# Designing a minibinder against 7,8-dihydroneopterin aldolase

The target is 7,8-dihydroneopterin aldolase.

Target sequence: MTQGRLVLQGLVFHAYHGHCPEEAVLGGRFVVDVEMRLSLAEIQDDLSRTVDYAQVYERVRQEVTGQRRRLIETLADQIAERLWQSYPQLEALTVRVHKPHAPLPGLFEDVYVEVDRRRAVSRAEAS

Starting binder: DESFFERVESYFFSYVKWLLKAMKRAKESGDERKARELKYDLEQLFKNFQEFVEEEEEEERRRRQ

Folding the sequences together gives this model.
């Protein structure tokens, strides 16, 4: 019944994702946010009963520093899929990939994509 | 008309300009962590551009042999 949120916010990487060939040469900063919704009931101060955030970080790092992607949409989807498959206890997952230095001609603060995953909620528990 | 080297060089200078402006704003707002992060980004950008230039010079030497 106790639903909680485990968040890894602002994970910074230097990588070479991008459609433009110039990006493959020069790279840039990518920032990843991960928000996981899960039950916090029955944790009992036991790491094996929750999601290990150090393990989550490593899985994200592997995706960001692994295969170069042309689109941050693809990168975000791959991160989300890997985490979703790795942690079946997650009730919901949000992944954001930020590319604050996207090669756009105008002025902007940030460019990011957000990907969501959700599982069905049991109706019996709501009554 | 624009060579790949020229496109990379143009992107490099635009990115440097953006980073210097962002660092100035971070310092003026007192956000020292942001300023340090942007300085690191600038250092990485210079390193990558230097490596690109060195690779282009080596490729040119190979073509002349």
């Amino acid at each position: 019944m106790t639903q909680g949120r485990l968040v890894l916010q602002g994970l910074v990487f230097h990588a070479y994702h991008g459609h433009c060939p110039e990006e493959a040469v020069l790279g840039g900063r990518f920032v990843v946010d991960v928000e996981m919704r899960l039950s916090l009931a029955e944790i009992q101060d036991d790491l094996s009963r929750t999601v290990d955030y150090a393990q989550v970080y490593e899985r994200v790092r592997q995706e960001v520093t692994g295969q170069r992607r042309r689109l941050i949409e693809t990168l975000a989807d791959q991160i989300a899929e890997r985490l979703w498959q790795s942690y079946p206890q997650l009730e919901a997952l949000t992944v954001r990939v930020h590319k604050p230095h996207a090669p756009l001609p105008g002025l902007f603060e940030d460019v990011y994509v957000e990907v969501d995953r959700r599982r069905a909620v049991s109706r019996a528990e709501a009554s | 008309d624009e060579s790949f080297f020229e496109r990379v060089e143009s992107y490099f200078f635009s990115y440097v300009k953006w980073l210097l402006k962002a660092m100035k704003r971070a310092k003026e707002s007192g956000d020292e962590r942001k300023a340090r992060e942007l300085k690191y980004d600038l250092e990485q950008l210079f390193k990558n551009f230097q490596e690109f230039v060195e690779e282009e010079e080596e490729e040119e030497r190979r073509r002349r042999q």

Every structure and binding outcome here is a computed prediction, and nothing has been measured.

## Contacts along the two helices

The first candidate is Arg7Ile + Tyr15Val, both in the binder's first helix. In the starting design, our initial reference, Arg7 forms a salt bridge with target Glu22, and Tyr15 packs against target Gly28 and His101. The predicted result is a setback. Ile7 still touches Glu22 but cannot pair with its charge, and Val15 makes no lasting contact. Either loss could outweigh the hydrogen bonds that appear elsewhere.

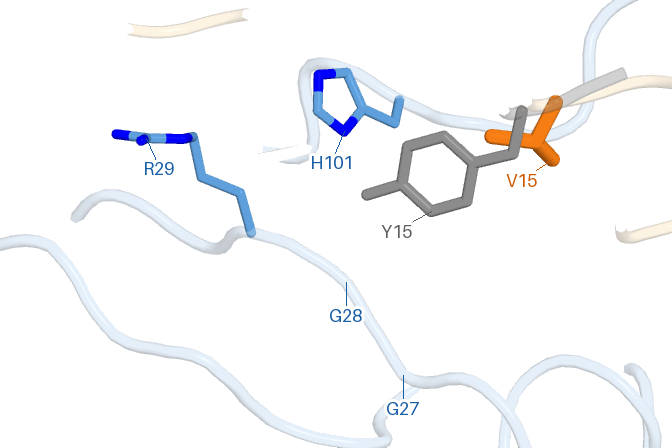
Tyr15Val near Gly28, Arg29 and His101, with the old side chain gray, the new one orange and target residues blue. These views use one predicted model apiece and draw its polar contacts as dashes; the text goes by what most predictions agree on, which may be fewer bonds.

Tyr40Trp enlarges a second-helix residue that has no steady contact with the target. This variant probably binds about as strongly as the reference. The tryptophan finds no partner either, and it is not kept.

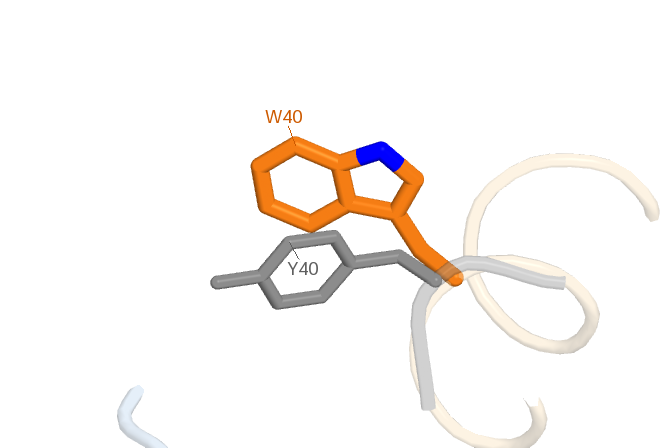
Tyr40Trp, with no target residue close enough to draw.

Leu19Tyr + Phe49Val + Phe52Asn changes one binder residue without target contacts and two that rest on target Leu26 and Val25, respectively. Modelled binding drops sharply, leaving no reliable bound arrangement. Removing two rings from a hydrophobic patch is a plausible cause, although Tyr19 could also disturb the binder's fold.

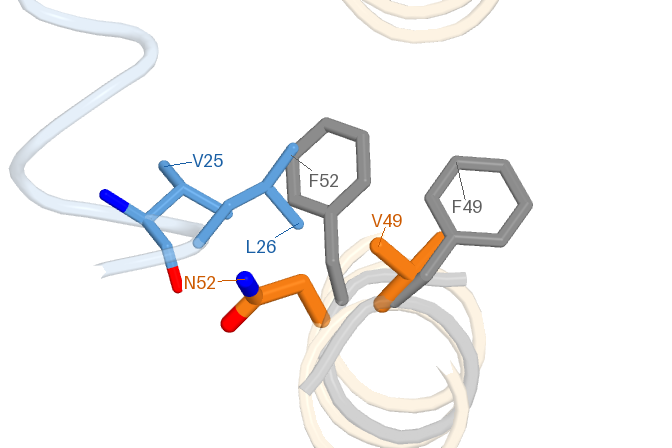
Phe49Val and Phe52Asn overlaid on the reference pose, beside target Val25 and Leu26.

Tyr11Lys replaces a ring lying against target Glu22, Glu23, Leu26 and Pro103. The variant is expected to associate about as readily as the reference, which stays unchanged. Lys11 retains Glu22 and Leu26, and binder Phe12 now reaches Leu26. Lysine's long carbon chain may stand in for part of the ring, while its charge suits the acidic surroundings.

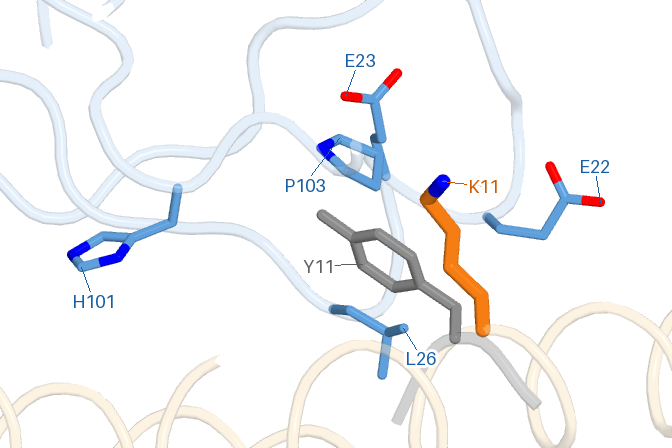
Tyr11Lys with target Glu22, Glu23, Leu26, His101 and Pro103.

Asp41His + Gln44Ile + Phe49Trp alters the second helix, where Asp41 forms a salt bridge with target Arg29, Gln44 touches target His14, and Phe49 touches target Leu26. With these mutations in place, predicted binding rises. His41 packs against target Val12, His14 and Arg29 and hydrogen-bonds to His14. Ile44 stays on His14, while Trp49 only grazes Leu26. Broader coverage of the target's strands may more than repay the lost salt bridge, though no mutation is tested alone. All three enter the new reference.

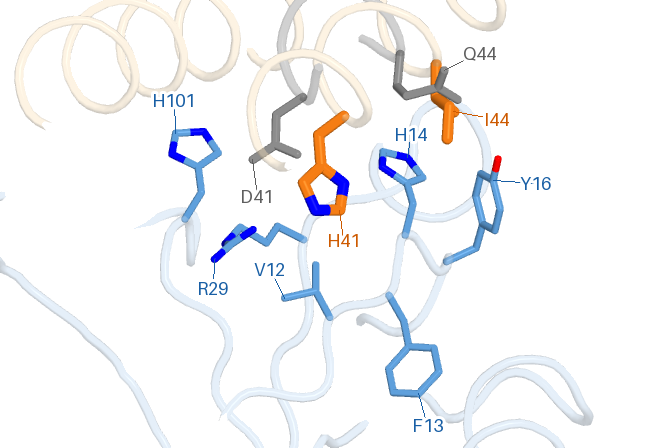
Asp41His and Gln44Ile near target Val12, His14, Tyr16 and Arg29.

## Around target residues 21 to 29

Tyr11Asn + His41Glu changes the histidine just introduced, along with a tyrosine that now touches target Glu22, Glu23, Leu26 and His101 and hydrogen-bonds to the backbone of Gly27. The model marks this as a step backward. Asn11 keeps only Leu26. Glu41 hydrogen-bonds to His14 and the Arg29 backbone but loses Val12. Both sites cover less of the target, which may explain the decline.

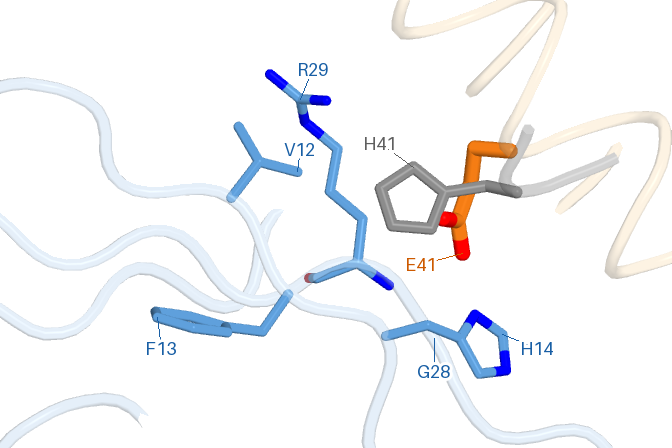
His41Glu near target Val12, His14 and Arg29.

The next candidate is Tyr11Asn alone, removing the same ring and its bond to target Gly27. It probably binds far less strongly, and no dependable pose emerges. Given the earlier tolerance of lysine, asparagine may simply be too short to span this surface. The contacts do not explain why the double mutant fares less badly.

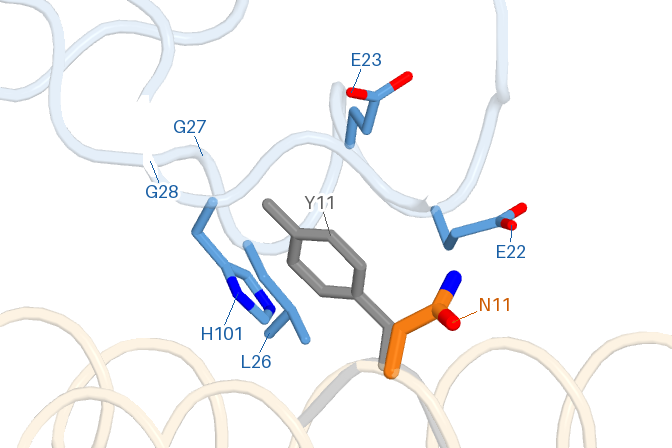
Tyr11Asn overlaid on the reference pose, near target Glu22, Glu23, Leu26 and Gly27.

Phe4His + Val8Leu acts on a short target helix, where binder Phe4 covers Pro21 and Val25 and binder Val8 meets Glu22 and Leu26. Binding falls, according to the model. His4 only brushes Pro21, and Leu8 trades Leu26 for Val25. The more polar histidine is likely a poorer cover for this nonpolar patch, though the shifted leucine may contribute.

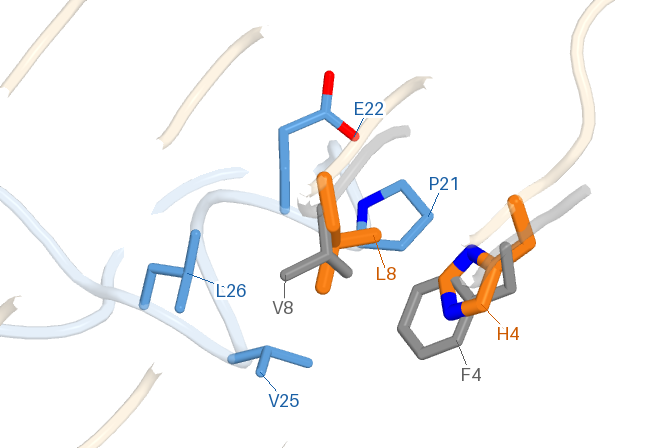
Phe4His and Val8Leu beside target Pro21, Glu22, Val25 and Leu26.

Val8Phe + Phe12Tyr + Leu45Phe modifies three binder residues that all touch target Leu26. The variant is predicted to associate less readily than the reference. Phe8 adds contacts with target Pro21 and Val25, and Phe45 with His14, but Tyr12 nearly loses Leu26 and binder Phe4 loses Val25. Larger side chains may be displacing their neighbors, so extra contacts need not mean a better fit.

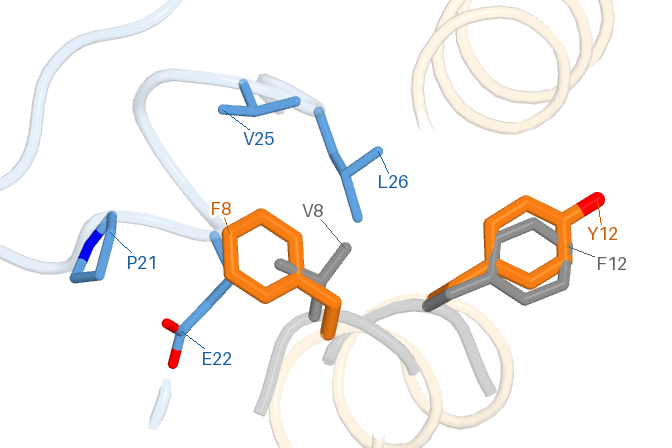
Val8Phe and Phe12Tyr with target Pro21, Glu22, Val25 and Leu26.

Asn48Ile replaces an amide that hydrogen-bonds to target Tyr16 and the backbone of Leu26. With isoleucine in place, predicted binding falls. Ile48 packs against target His14, Tyr16 and Leu26 but can form neither bond. Covering polar groups without giving them a partner is costly, and that is the likely problem here.

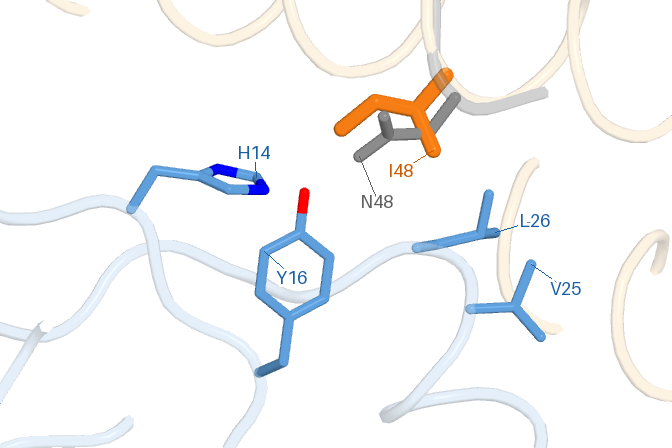
Asn48Ile among target His14, Tyr16, Val25 and Leu26.

Phe12Lys + Tyr40Phe changes a ring resting on target Leu26 and another with no steady contact. The computed outcome is a large setback, with no trustworthy complex. Suspicion falls mainly on Lys12, which brings a charge to the hydrophobic cluster around Leu26, but the two mutations are not separated.

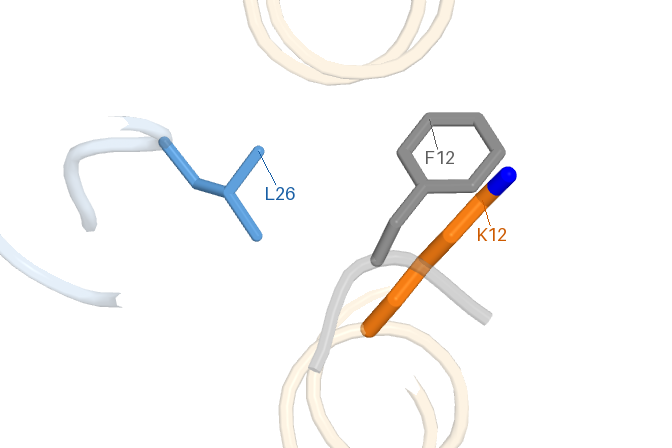
Phe12Lys beside target Leu26.

## Around target Arg29 and His101

Val8Gln + Tyr15Trp + Phe52Tyr involves three contact sites. Binder Val8 touches target Glu22 and Leu26, and Phe52 touches Val25. Tyr15 packs on target Gly28 and His101, with hydrogen bonds to His101 and the Arg29 backbone. This variant probably binds much more weakly, and the model cannot place it with confidence. Added polarity at positions 8 and 52, or added bulk at 15, could be responsible.

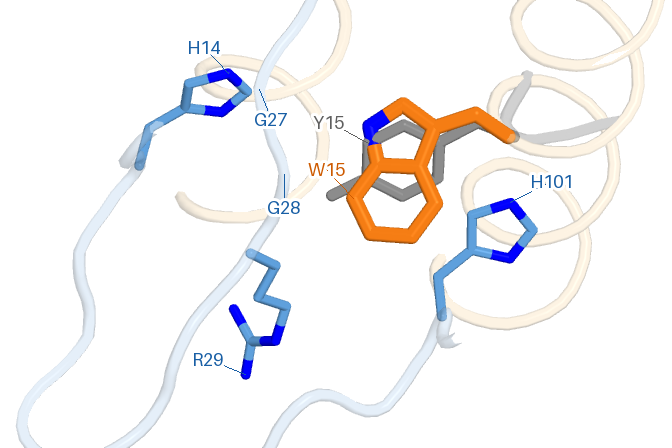
Tyr15Trp overlaid on the reference pose, near target Gly28, Arg29 and His101.

Tyr15His alone puts a smaller ring at that site by target Gly28 and His101. Binding drops, per the model. His15 preserves both packing contacts but neither hydrogen bond. Tyrosine's reach and hydroxyl therefore seem to matter, which also fits the earlier result with valine.

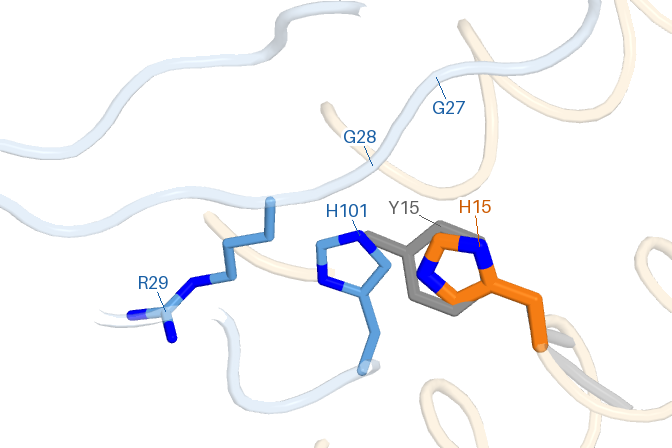
Tyr15His with target Gly27, Gly28, Arg29 and His101.

Tyr15Trp + Leu38Gln + Phe52Pro changes the same tyrosine, a leucine lying against target Arg29, and the ring on target Val25. The variant is expected to associate far less readily than the reference and has no credible pose. Proline tends to break helices, glutamine is less suited to nonpolar packing, and tryptophan lacks the hydroxyl. Any of these could contribute.

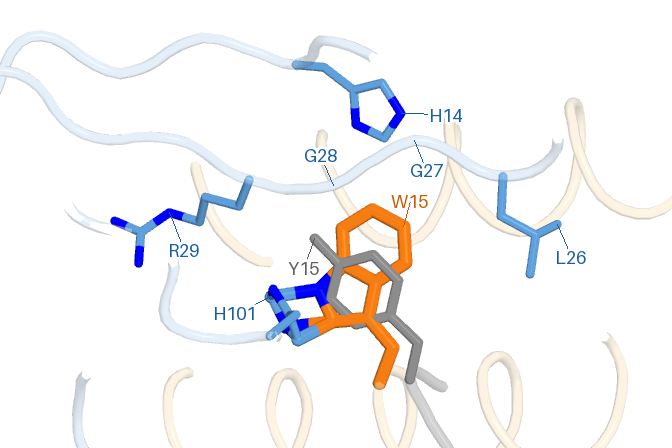
Tyr15Trp near target His14, Gly28, Arg29 and His101.

Ala22Asp lengthens a first-helix residue that makes no steady target contact. With aspartate in place, predicted binding rises. Asp22 hydrogen-bonds to target His101, apparently adding an anchor without sacrificing one. Binder Leu45 also reaches target His14, and the gain comes despite binder Lys34 now lying near the similarly charged target Arg29. This candidate becomes the reference.

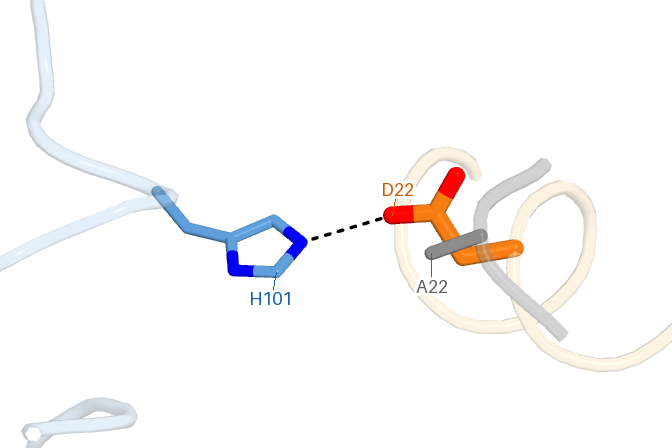
Ala22Asp beside target His101.

Trp18Ala + Tyr40Trp removes a ring packed against target His101 and Phe108 and enlarges one that only skims target His14. The computed result is an improvement, and both mutations are kept. Ala18 scarcely touches His101, while Trp40 packs against target Phe13 and His14. Tyr40Trp was neutral in the starting design, so its new contacts may depend on the mutations made since. Removing Trp18 might also let the binder settle differently, and the credit cannot be divided.

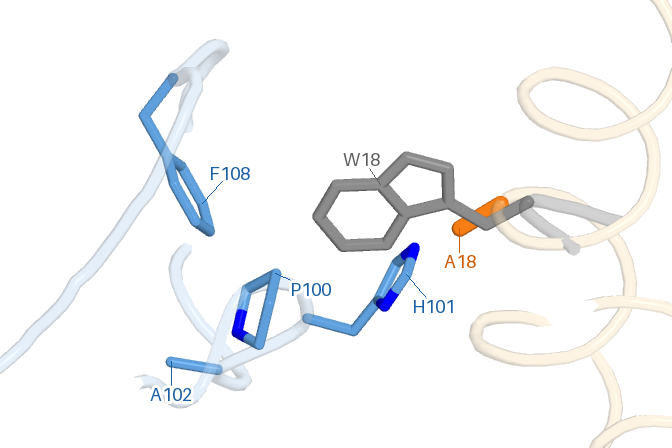
Trp18Ala near target Pro100, His101, Ala102 and Phe108.

## The assembled interface

The best design carries Trp18Ala + Ala22Asp + Tyr40Trp + Asp41His + Gln44Ile + Phe49Trp. It is predicted to bind far better than the starting design, with a confidently modelled interface.

Final binder: DESFFERVESYFFSYVKALLKDMKRAKESGDERKARELKWHLEILFKNWQEFVEEEEEEERRRRQ

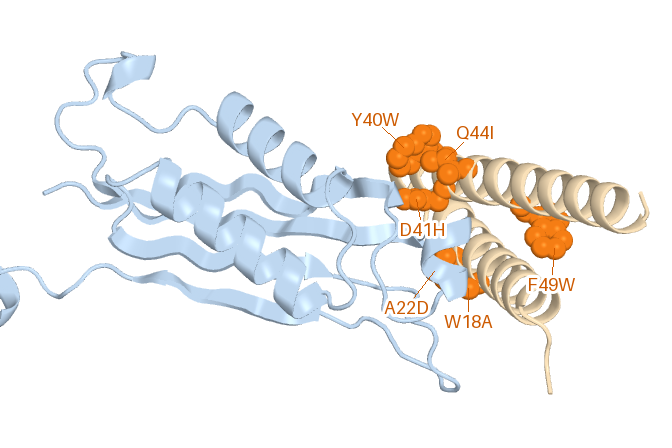
The whole final complex, with the target pale blue, the binder pale orange and side chains that differ from the start as orange spheres.

The predictions favor a close-fitting hydrophobic cover over target Pro21, Val25 and Leu26, supplied by binder Phe4, Val8, Phe12, Leu45 and Phe52. Beside it, binder position 11 appears to need a long side chain, with tyrosine preferred to asparagine and lysine tolerated in the starting design.

They also favor well-placed polar groups: binder Tyr15 bonding to the backbone of target Arg29, Asn48 to target Tyr16 and the Leu26 backbone, and Asp22 to target His101. On the strand bearing target Val12, Phe13 and His14, the preferred combination is binder Trp40, His41 and Ile44, while binder Glu37 and Leu38 engage target Arg29. A large ring at binder position 18 seems dispensable in this setting.

The modelled results argue against crowding the hydrophobic cluster or adding polarity to it, and probably against proline in the second helix, although these lessons come from combined mutations. Single mutations give the clearest warnings: avoid asparagine at binder position 11, and keep the hydrogen bonds of Tyr15 and Asn48, for which packing alone does not appear to compensate.